An aspartate on a β-strand lies at the centre of this site, offering a negative charge among mostly hydrophobic and aromatic neighbours. It belongs to the target, the UPF0102 protein SAMN05216518_1239 from Bacteroidota, and the binder is a nanobody. Every structure and every effect on binding described here comes from computation, not experiment.

Target sequence: MAEHNRIGNEGEDAAVDYLVRLGYDILHRNWRFGHYELDIVAYDPDDKKVAVIEVKTRSTIDFGNPEDAVTEGKIRRIVSATDAYINEYDVDEDVRFDVMSVVKSSDSGWKICHIKDAFFPPLWE

Starting nanobody: EVQLVESGGGLVQAGGSLRLSCAASGSPLRIISRRWYRQAPGKQRELVASISDRGVIIYVDSVKGRFTISRDNAENTLYLQMNSLKPEDTAVYYCWDRVKDGGIGEYWGQGTQVTVSS

Backbone model:
């Protein structure tokens, strides 16, 4: 239980470090609105978009597997929380929804897959 | 247009402290992110610390526990409190802002020299 939570926290830190090295501004982490939570909200300076990033920490799974996909229910929760975020902080940049899969490969190493535009709000289908 | 002016650099002995300031001036601004960078002779410029407009603070490992980034939004001033200084902290320190004013731009200060003697 404690090690599972520690690995999850360390995985999110690794994702943040990865994004920072790419020049992203980390705007929020673990932002809460009611029962909803956004893992990472960041600004992508190359695309000029606000990225809402769901972080999935895995033990040993190939990146791009179907189980890395965010469920429809989770997508609806993320989109609802993002609407609240946009209103709270007057976000007028285009918003993108990403997934980062993070796998611990050694005591100090991480394997990271960053999937831009991993999902869209259901109304955009 | 945004202008950034650093101050507070100087010569200090190892173990000492300095406080850097960066005053931002220009048009009314939405500052998205503010950062301190440093560049030692012969090395690439590197991030030291950042603070977002929503208060998310990031430090590089080499300065964690010794440096503190802070801001005064009323004065548009960014600070870097540097404690327990080491010779390897010797560098030109630059402030940097990402600003939204019709579009998104990046602005650099001129830099301030920090020299830590052993």
């Amino acid at each position: 239980m404690a090690e599972h939570n520690r690995i999850g926290n360390e995985g999110e830190d690794a994702a943040v470090d990865y994004l920072v090295r790419l020049g992203y501004d980390i705007l929020h982490r673990n932002w809460r609105f009611g029962h909803y939570e956004l893992d990472i909200v960041a600004y992508d300076p190359d695309d000029k978009k606000v990225a809402v990033i769901e972080v999935k920490t895995r033990s040993t799974i190939d990146f791009g597997n179907p189980e890395d996909a965010v469920t429809e229910g989770k997508i609806r929760r993320i989109v609802s929380a993002t609407d609240a975020y946009i209103n709270e902080y007057d976000v007028d940049e285009d918003v993108r929804f990403d997934v980062m899969s993070v796998v611990k490969s050694s005591d100090s190493g991480w394997k990271i897959c960053h999937i831009k535009d991993a999902f869209f709000p259901p109304l955009w289908e | 247009e945004v202008q950034l002016v650093e101050s507070g650099g100087g010569l200090v002995q190892a173990g000492g402290s300095l406080r850097l300031s960066c005053a931002a001036s220009g048009s009314p601004l939405r500052i998205i992110s503010r950062r301190w960078y440093r560049q030692a002779p012969g090395k690439q410029r590197e991030l030291v610390a950042s603070i977002s407009d929503r208060g998310v603070i990031i430090y590089v490992d080499s300065v964690k526990g010794r440096f503190t980034i802070s801001r005064d939004n009323a004065e548009n001033t960014l600070y870097l409190q540097m404690n327990s200084l080491k010779p390897e902290d010797t560098a030109v320190y630059y402030c940097w802002d990402r600003v939204k004013d019709g579009g998104i731009g990046e602005y650099w200060g001129q830099g301030t020299q920090v020299t830590v003697s052993s």

Numbering runs sequentially along each chain and follows no antibody scheme. The aspartate is the target's Asp25, and the starting nanobody meets it with Ser33 and Arg35 from CDR1 and Arg98 from CDR3. CDR2 lies along the target's Ile26, Leu27 and His28, while Lys100 in CDR3 pairs with the target's acidic loop residues Asp92 and Glu93. Each round makes substitutions in the parent sequence, meaning the best nanobody so far, and is judged against it.

## Round 1: CDR1 and CDR2

Arg30→Glu, Arg54→Gln, Val56→Asp and Ile58→Ala together are predicted to be very harmful. In the parent, residues 54, 56 and 58 rest against the target's Val20, Tyr89 and Ile26 to His28, but the variant has no reliable placement. Removing hydrophobic surface could explain this, as could adding negative charge near the target's acidic loop.

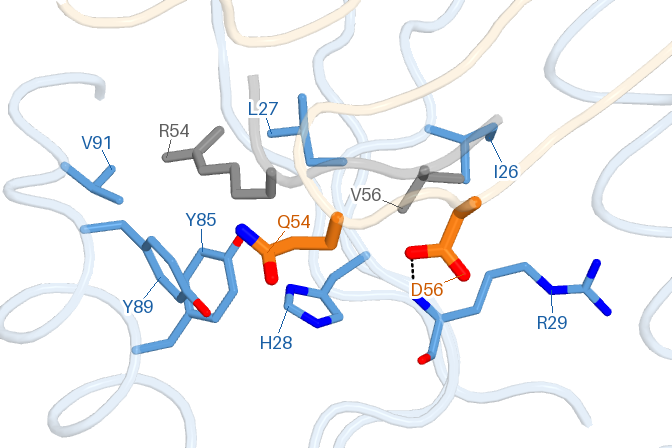
Arg54→Gln and Val56→Asp near the target's Ile26, Leu27, His28 and Tyr89, with old side chains gray, new ones orange and target residues blue. In every panel, a dashed line is a polar contact in that particular model; the text counts only contacts that most of the models share.

## Round 2: Position 56

With Val56→Thr in CDR2, the nanobody is predicted to bind more tightly. Valine lies against the target's Ile26, Leu27 and His28. Threonine keeps the Ile26 contact and hydrogen-bonds to the backbone of Leu27. It has nearly valine's shape, so the gain plausibly comes from placing a hydroxyl beside exposed backbone. Thr56 enters the parent sequence.

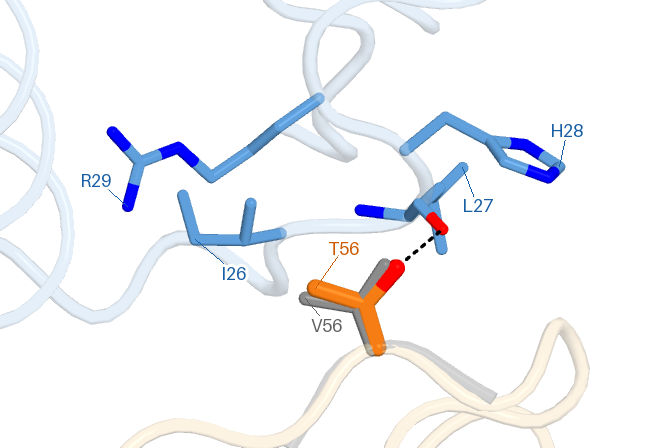
Val56→Thr beside the target's Ile26, Leu27, His28 and Arg29.

## Round 3: Positions 52, 54, 98 and 104

Ser52→Asn, Arg54→Tyr, Arg98→Tyr and Ile104→Phe make binding much less likely, by the model. The parent's Ser52 hydrogen-bonds to the target's Leu27 backbone, and its Arg98 forms a salt bridge with Asp25 while lying against Tyr43 and Pro45. No dependable complex emerges for the variant. Tyrosine cannot supply that salt bridge, though any of the four substitutions could contribute.

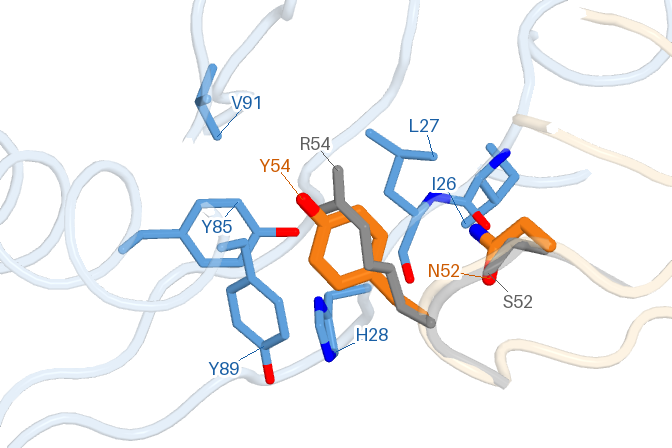
Arg54→Tyr and Ser52→Asn, overlaid on the parent's pose, with the target's Leu27, His28, Tyr85 and Tyr89.

## Round 4: Positions 29 and 104

The pair Leu29→Ser and Ile104→Val is predicted to be helpful. Position 29, in CDR1, makes no lasting contact before or after, and the shorter Val104 only grazes the target's Tyr43, where isoleucine packed. The gains appear elsewhere: the nanobody's Arg30 adds a salt bridge to the target's Glu93, and its Ile32 settles against Asp25. CDR1 may be seating better, although neither substitution can be credited alone. Both are carried forward.

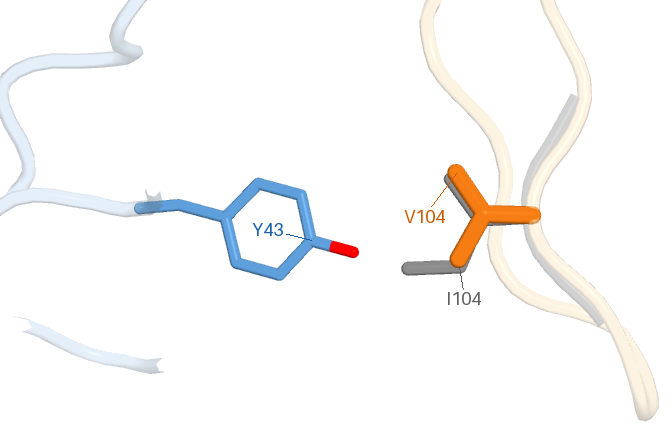
Ile104→Val next to the target's Tyr43.

## Round 5: Positions 33, 52, 54 and 98

Far weaker binding is predicted for Ser33→Thr, Ser52→Asp, Arg54→Asp and Arg98→Phe. In the parent, Ser33 and Arg98 both engage the target's Asp25, while Ser52 and Arg54 lie on Leu27. The variant's position is uncertain. Removing two positive charges and adding two negative ones probably suits this acidic site poorly.

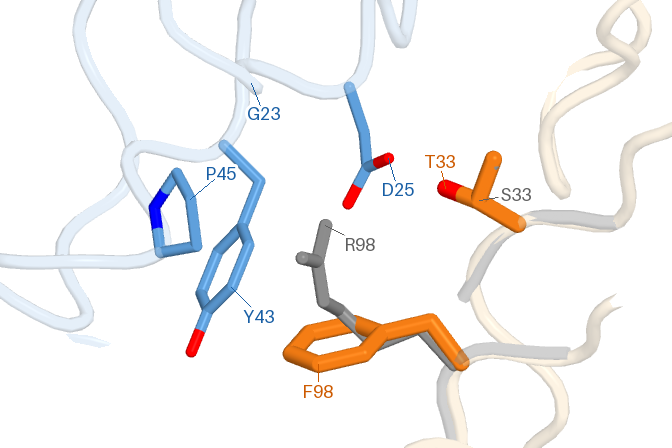
Arg98→Phe and Ser33→Thr, overlaid on the parent's pose, with the target's Asp25, Tyr43 and Pro45.

## Round 6: Positions 33 and 54

Ser33→Ala with Arg54→Phe is predicted to be harmless, though no improvement. Alanine still touches the target's Asp25 but cannot hydrogen-bond to it. Phenylalanine keeps arginine's packing against the target's Leu27, His28 and Tyr89 and gives up a hydrogen bond to Tyr85. The nanobody's Arg30 also loses its salt bridge to Asp92. These polar contacts seem dispensable here, and the parent sequence stays unchanged.

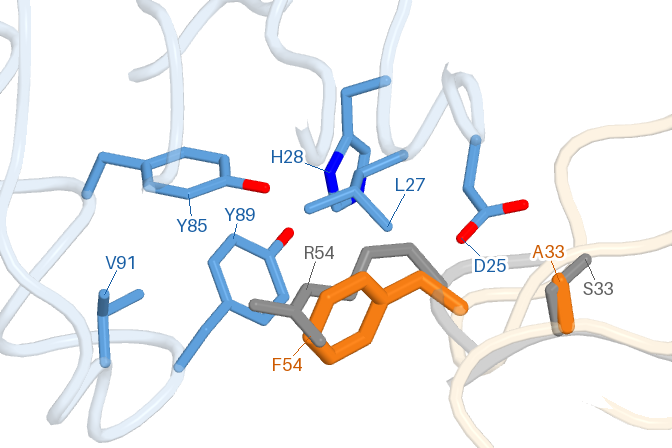
Arg54→Phe and Ser33→Ala with the target's Asp25, Leu27, His28, Tyr85 and Tyr89.

## Round 7: Positions 54 and 98

Combining Arg54→Met with Arg98→Asp is predicted to do great harm. The model finds no convincing way to dock this variant. Position 54 has just tolerated an uncharged residue, so suspicion falls mainly on position 98, where a salt bridge to the target's Asp25 would become a meeting of like charges.

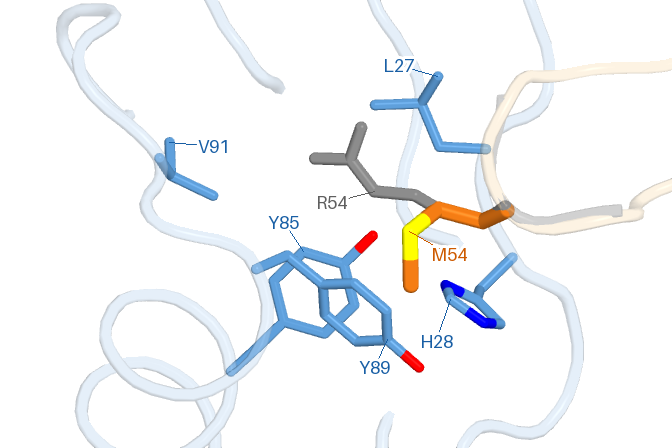
Arg54→Met, overlaid on the parent's pose, with the target's Leu27, His28, Tyr85 and Tyr89.

## Round 8: Positions 32, 35, 54 and 98

A variant carrying Ile32→Val, Arg35→Lys, Arg54→Thr and Arg98→Lys is much less likely to bind, by the model. The parent's Arg35 and Arg98 both pair with the target's Asp25, and Arg35 also reaches the Gly23 backbone. Lysine keeps the charge but lacks arginine's flat group of hydrogen-bond donors. That may be why no clear pose remains, but the smaller residues at 32 and 54 could matter too.

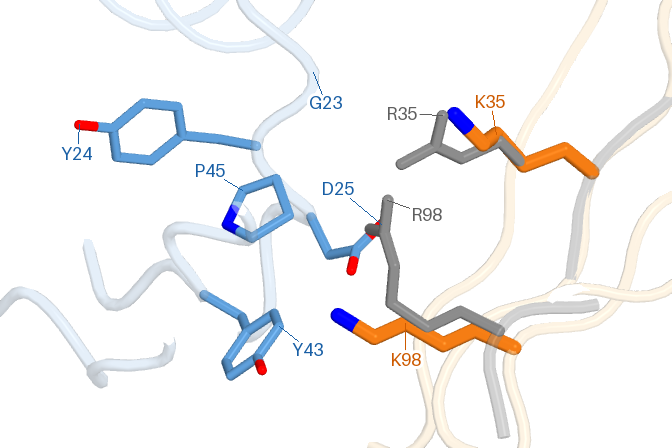
Arg98→Lys and Arg35→Lys, overlaid on the parent's pose, with the target's Gly23, Asp25 and Tyr43.

## Round 9: Positions 52 and 98

Ser52→Gly and Arg98→Gly are predicted to weaken binding greatly. Glycine removes both the serine hydroxyl, which lies by the target's Ile26 and Leu27 backbone, and the arginine that spans Asp25, Tyr43 and Pro45. The variant cannot be placed with confidence. With no bulk added, lost contacts or looser loops are likelier causes than crowding.

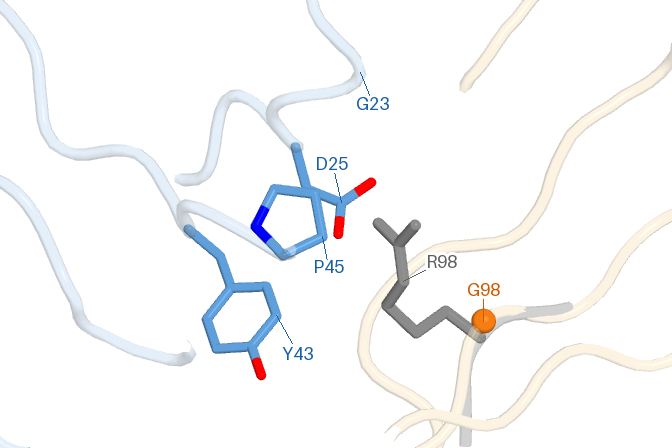
Arg98→Gly, overlaid on the parent's pose, with the target's Gly23, Asp25, Tyr43 and Pro45.

## Round 10: Positions 54 and 58

With Arg54→Lys and Ile58→Leu, the nanobody is predicted to bind far more weakly. Lysine still lies on the target's Leu27, His28 and Tyr89, and leucine keeps the Ile26 contact while adding Val16. The hydrogen bond to the target's Tyr85 disappears, but it also did in round 6 without harm. The contacts do not explain so large a drop.

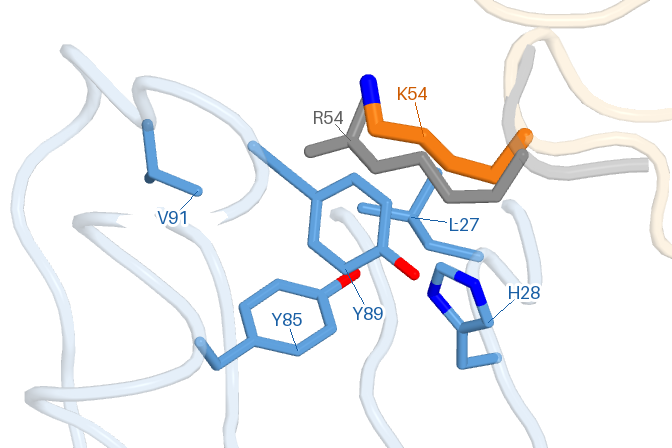
Arg54→Lys among the target's Leu27, His28, Tyr85 and Tyr89.

## Round 11: Positions 30 and 52

The model rates Arg30→Tyr plus Ser52→Leu as very harmful. Tyrosine cannot reproduce Arg30's salt bridges to the target's Asp92 and Glu93. Leucine is bulkier than serine and has no hydroxyl for the target's strand backbone. Either could account for the lack of a trustworthy pose.

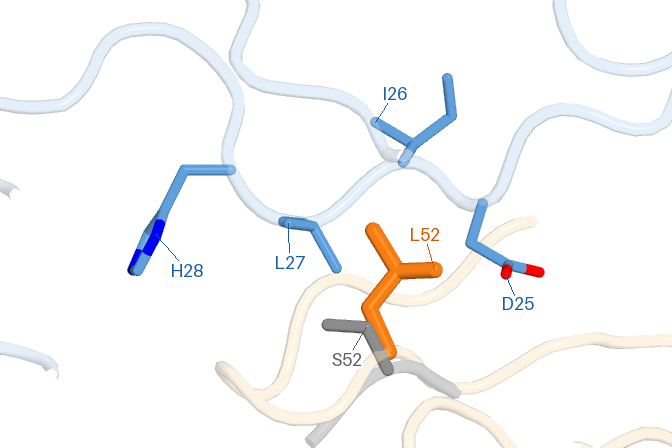
Ser52→Leu, overlaid on the parent's pose, with the target's Asp25, Ile26, Leu27 and His28.

## Round 12: Position 54

On its own, Arg54→Phe is predicted to be harmless, leaving binding about the same. The ring covers the target's Leu27, His28 and Tyr89 as arginine did, without the hydrogen bond to Tyr85. Packing therefore seems to count for more than charge here, and both side chains offer a flat face for it. The parent keeps Arg54.

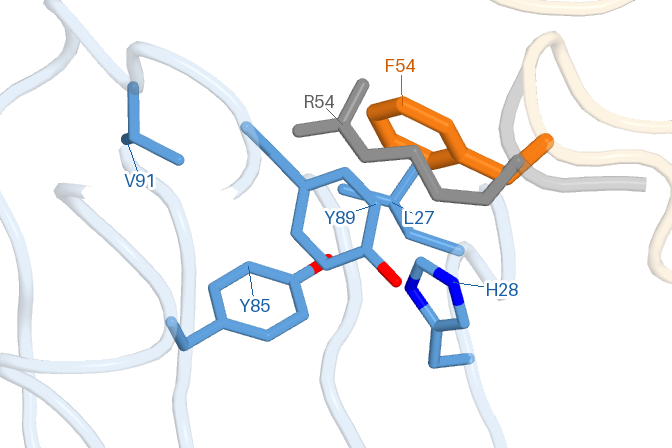
Arg54→Phe among the target's Leu27, His28, Tyr85 and Tyr89.

## Round 13: Positions 56 and 98

Thr56→Ser and Arg98→Glu leave the nanobody much less likely to bind, by the model, and it docks differently. Ser56 leaves the target's strand to hydrogen-bond with Asp90. Glu98 abandons Asp25 for the target's His28 and Tyr89, landing close to the like-charged Glu88. Repulsion from Asp25 may drive the move, and the new hydrogen bonds do not appear to compensate.

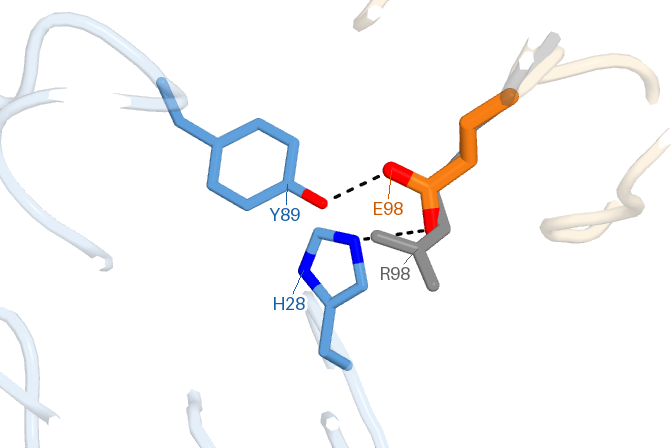
Arg98→Glu with the target's His28 and Tyr89, the parent being overlaid on the variant's pose.

## Round 14: Position 32

Ile32→Val in CDR1 is predicted to be harmful. Isoleucine rests on the target's Asp25 and Tyr43, whereas valine, one carbon smaller, holds no lasting contact. The nanobody's Arg30 also loses its salt bridges to both Asp92 and Glu93, suggesting that Ile32 helps hold CDR1 against the target.

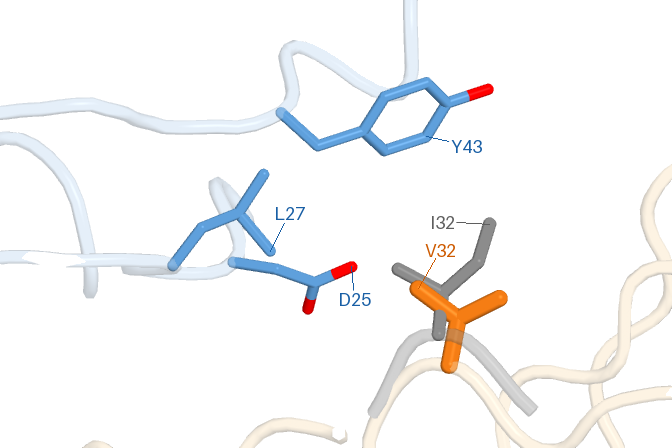
Ile32→Val near the target's Asp25, Leu27 and Tyr43.

## Round 15: Position 104

Val104→Tyr in CDR3 is predicted to make binding much weaker. Where valine brushes the target's Tyr43, tyrosine packs against Tyr43 and Glu93 and hydrogen-bonds to the latter. The nanobody's Thr56 also gains contact with the target's Arg29. However, Arg30 loses both salt bridges and Ile32 leaves Asp25. The large ring seems to win its contacts at CDR1's expense.

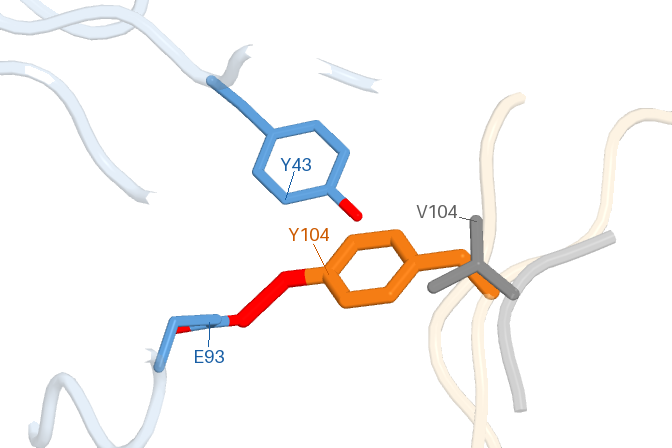
Val104→Tyr beside the target's Tyr43 and Glu93.

## Round 16: Positions 53, 54, 57 and 103

Asp53→Glu, Arg54→Phe, Ile57→Thr and Gly103→Asp together make binding more likely, by the model. Phe54 keeps the packing on the target's Leu27, His28 and Tyr89 without the Tyr85 hydrogen bond. Position 53 only skims Leu27 before and after, positions 57 and 103 make no lasting contact, and Thr56 loses its packing on Ile26. These contacts leave the gain unexplained, and Arg54→Phe alone was neutral. All four join the parent sequence.

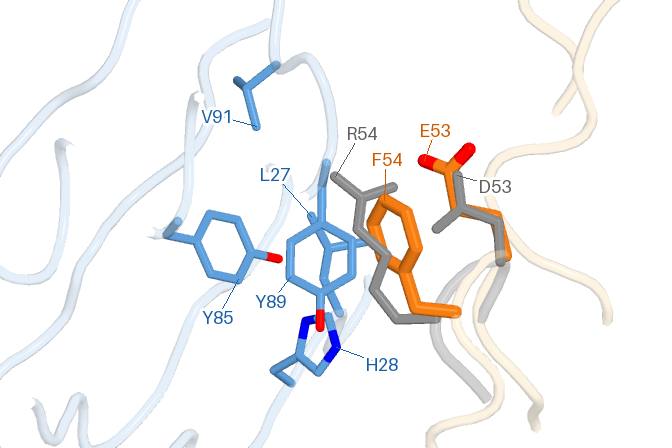
Arg54→Phe and Asp53→Glu with the target's Leu27, His28, Tyr85 and Tyr89.

## Round 17: Positions 52, 53, 54 and 98

Severe harm is predicted from Ser52→Phe, Glu53→Ile, Phe54→Leu and Arg98→Glu. No credible complex is found. The parent's Ser52 hydrogen bond to the target's Leu27 backbone cannot survive, and glutamate would face Asp25 where Arg98 formed a salt bridge. Both are plausible causes, though neither is isolated.

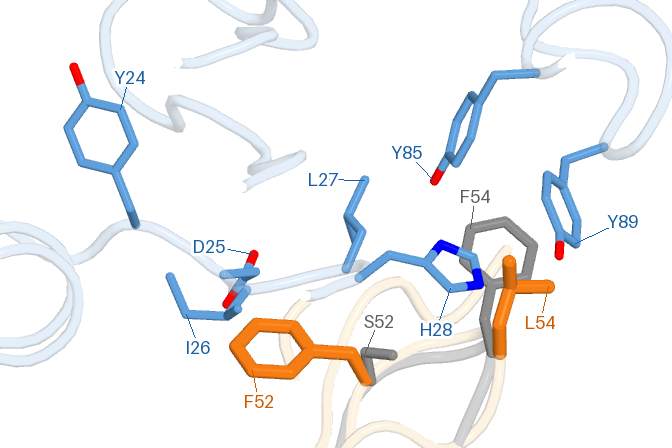
Phe54→Leu and Ser52→Phe, overlaid on the parent's pose, with the target's Ile26, Leu27, His28 and Tyr89.

## Round 18: Positions 32 and 54

Ile32→Asn with Phe54→Trp is predicted to bind far more weakly, and its placement is unresolved. Asparagine puts a polar group where isoleucine lay against the target's Asp25 and Tyr43, a position already sensitive in round 14. Tryptophan may also be too large for the spot by the target's Leu27, His28 and Tyr89.

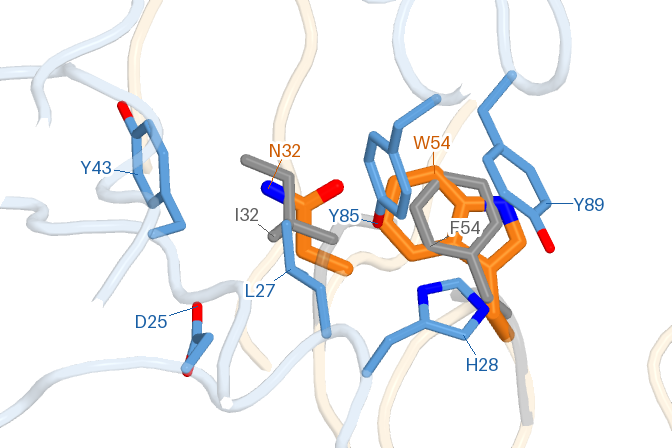
Phe54→Trp and Ile32→Asn, overlaid on the parent's pose, with the target's Asp25, Leu27, Tyr43 and Tyr89.

## What this target wants

The best design is the one from round 16, with a confidently modelled interface and much tighter predicted binding than the starting nanobody. It carries Leu29→Ser, Asp53→Glu, Arg54→Phe, Val56→Thr, Ile57→Thr, Gly103→Asp and Ile104→Val.

Final nanobody: EVQLVESGGGLVQAGGSLRLSCAASGSPSRIISRRWYRQAPGKQRELVASISEFGTTIYVDSVKGRFTISRDNAENTLYLQMNSLKPEDTAVYYCWDRVKDGDVGEYWGQGTQVTVSS

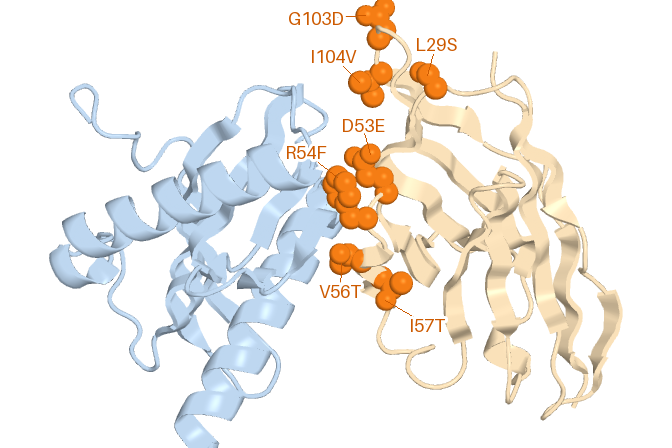
The whole final complex, with the target pale blue, the nanobody pale orange and side chains that differ from the start as orange spheres.

The predictions favor positive charge facing the target's acids: Arg35 and Arg98 at Asp25, and Arg30 and Lys100 at Asp92 and Glu93. Every variant lacking Arg98 fares far worse, although each has other substitutions too. Beside Asp25, the model prefers the nanobody's Ile32 to the shorter valine, while position 33 appears to accept serine or alanine.

Along the target's strand, the predictions favor small hydroxyl side chains, Ser52 and Thr56, that hydrogen-bond to the Leu27 backbone. The evidence is direct for Thr56, whereas Ser52 is only ever replaced in combination. Position 54 suits phenylalanine or arginine lying against the target's Leu27, His28 and Tyr89, and the nanobody's Ile58 covers Ile26.

The changes to avoid, by the model, are acidic residues facing Asp25, loss of the hydroxyl at position 52, and a large ring at position 104, where an added contact can cost CDR1 its salt bridges.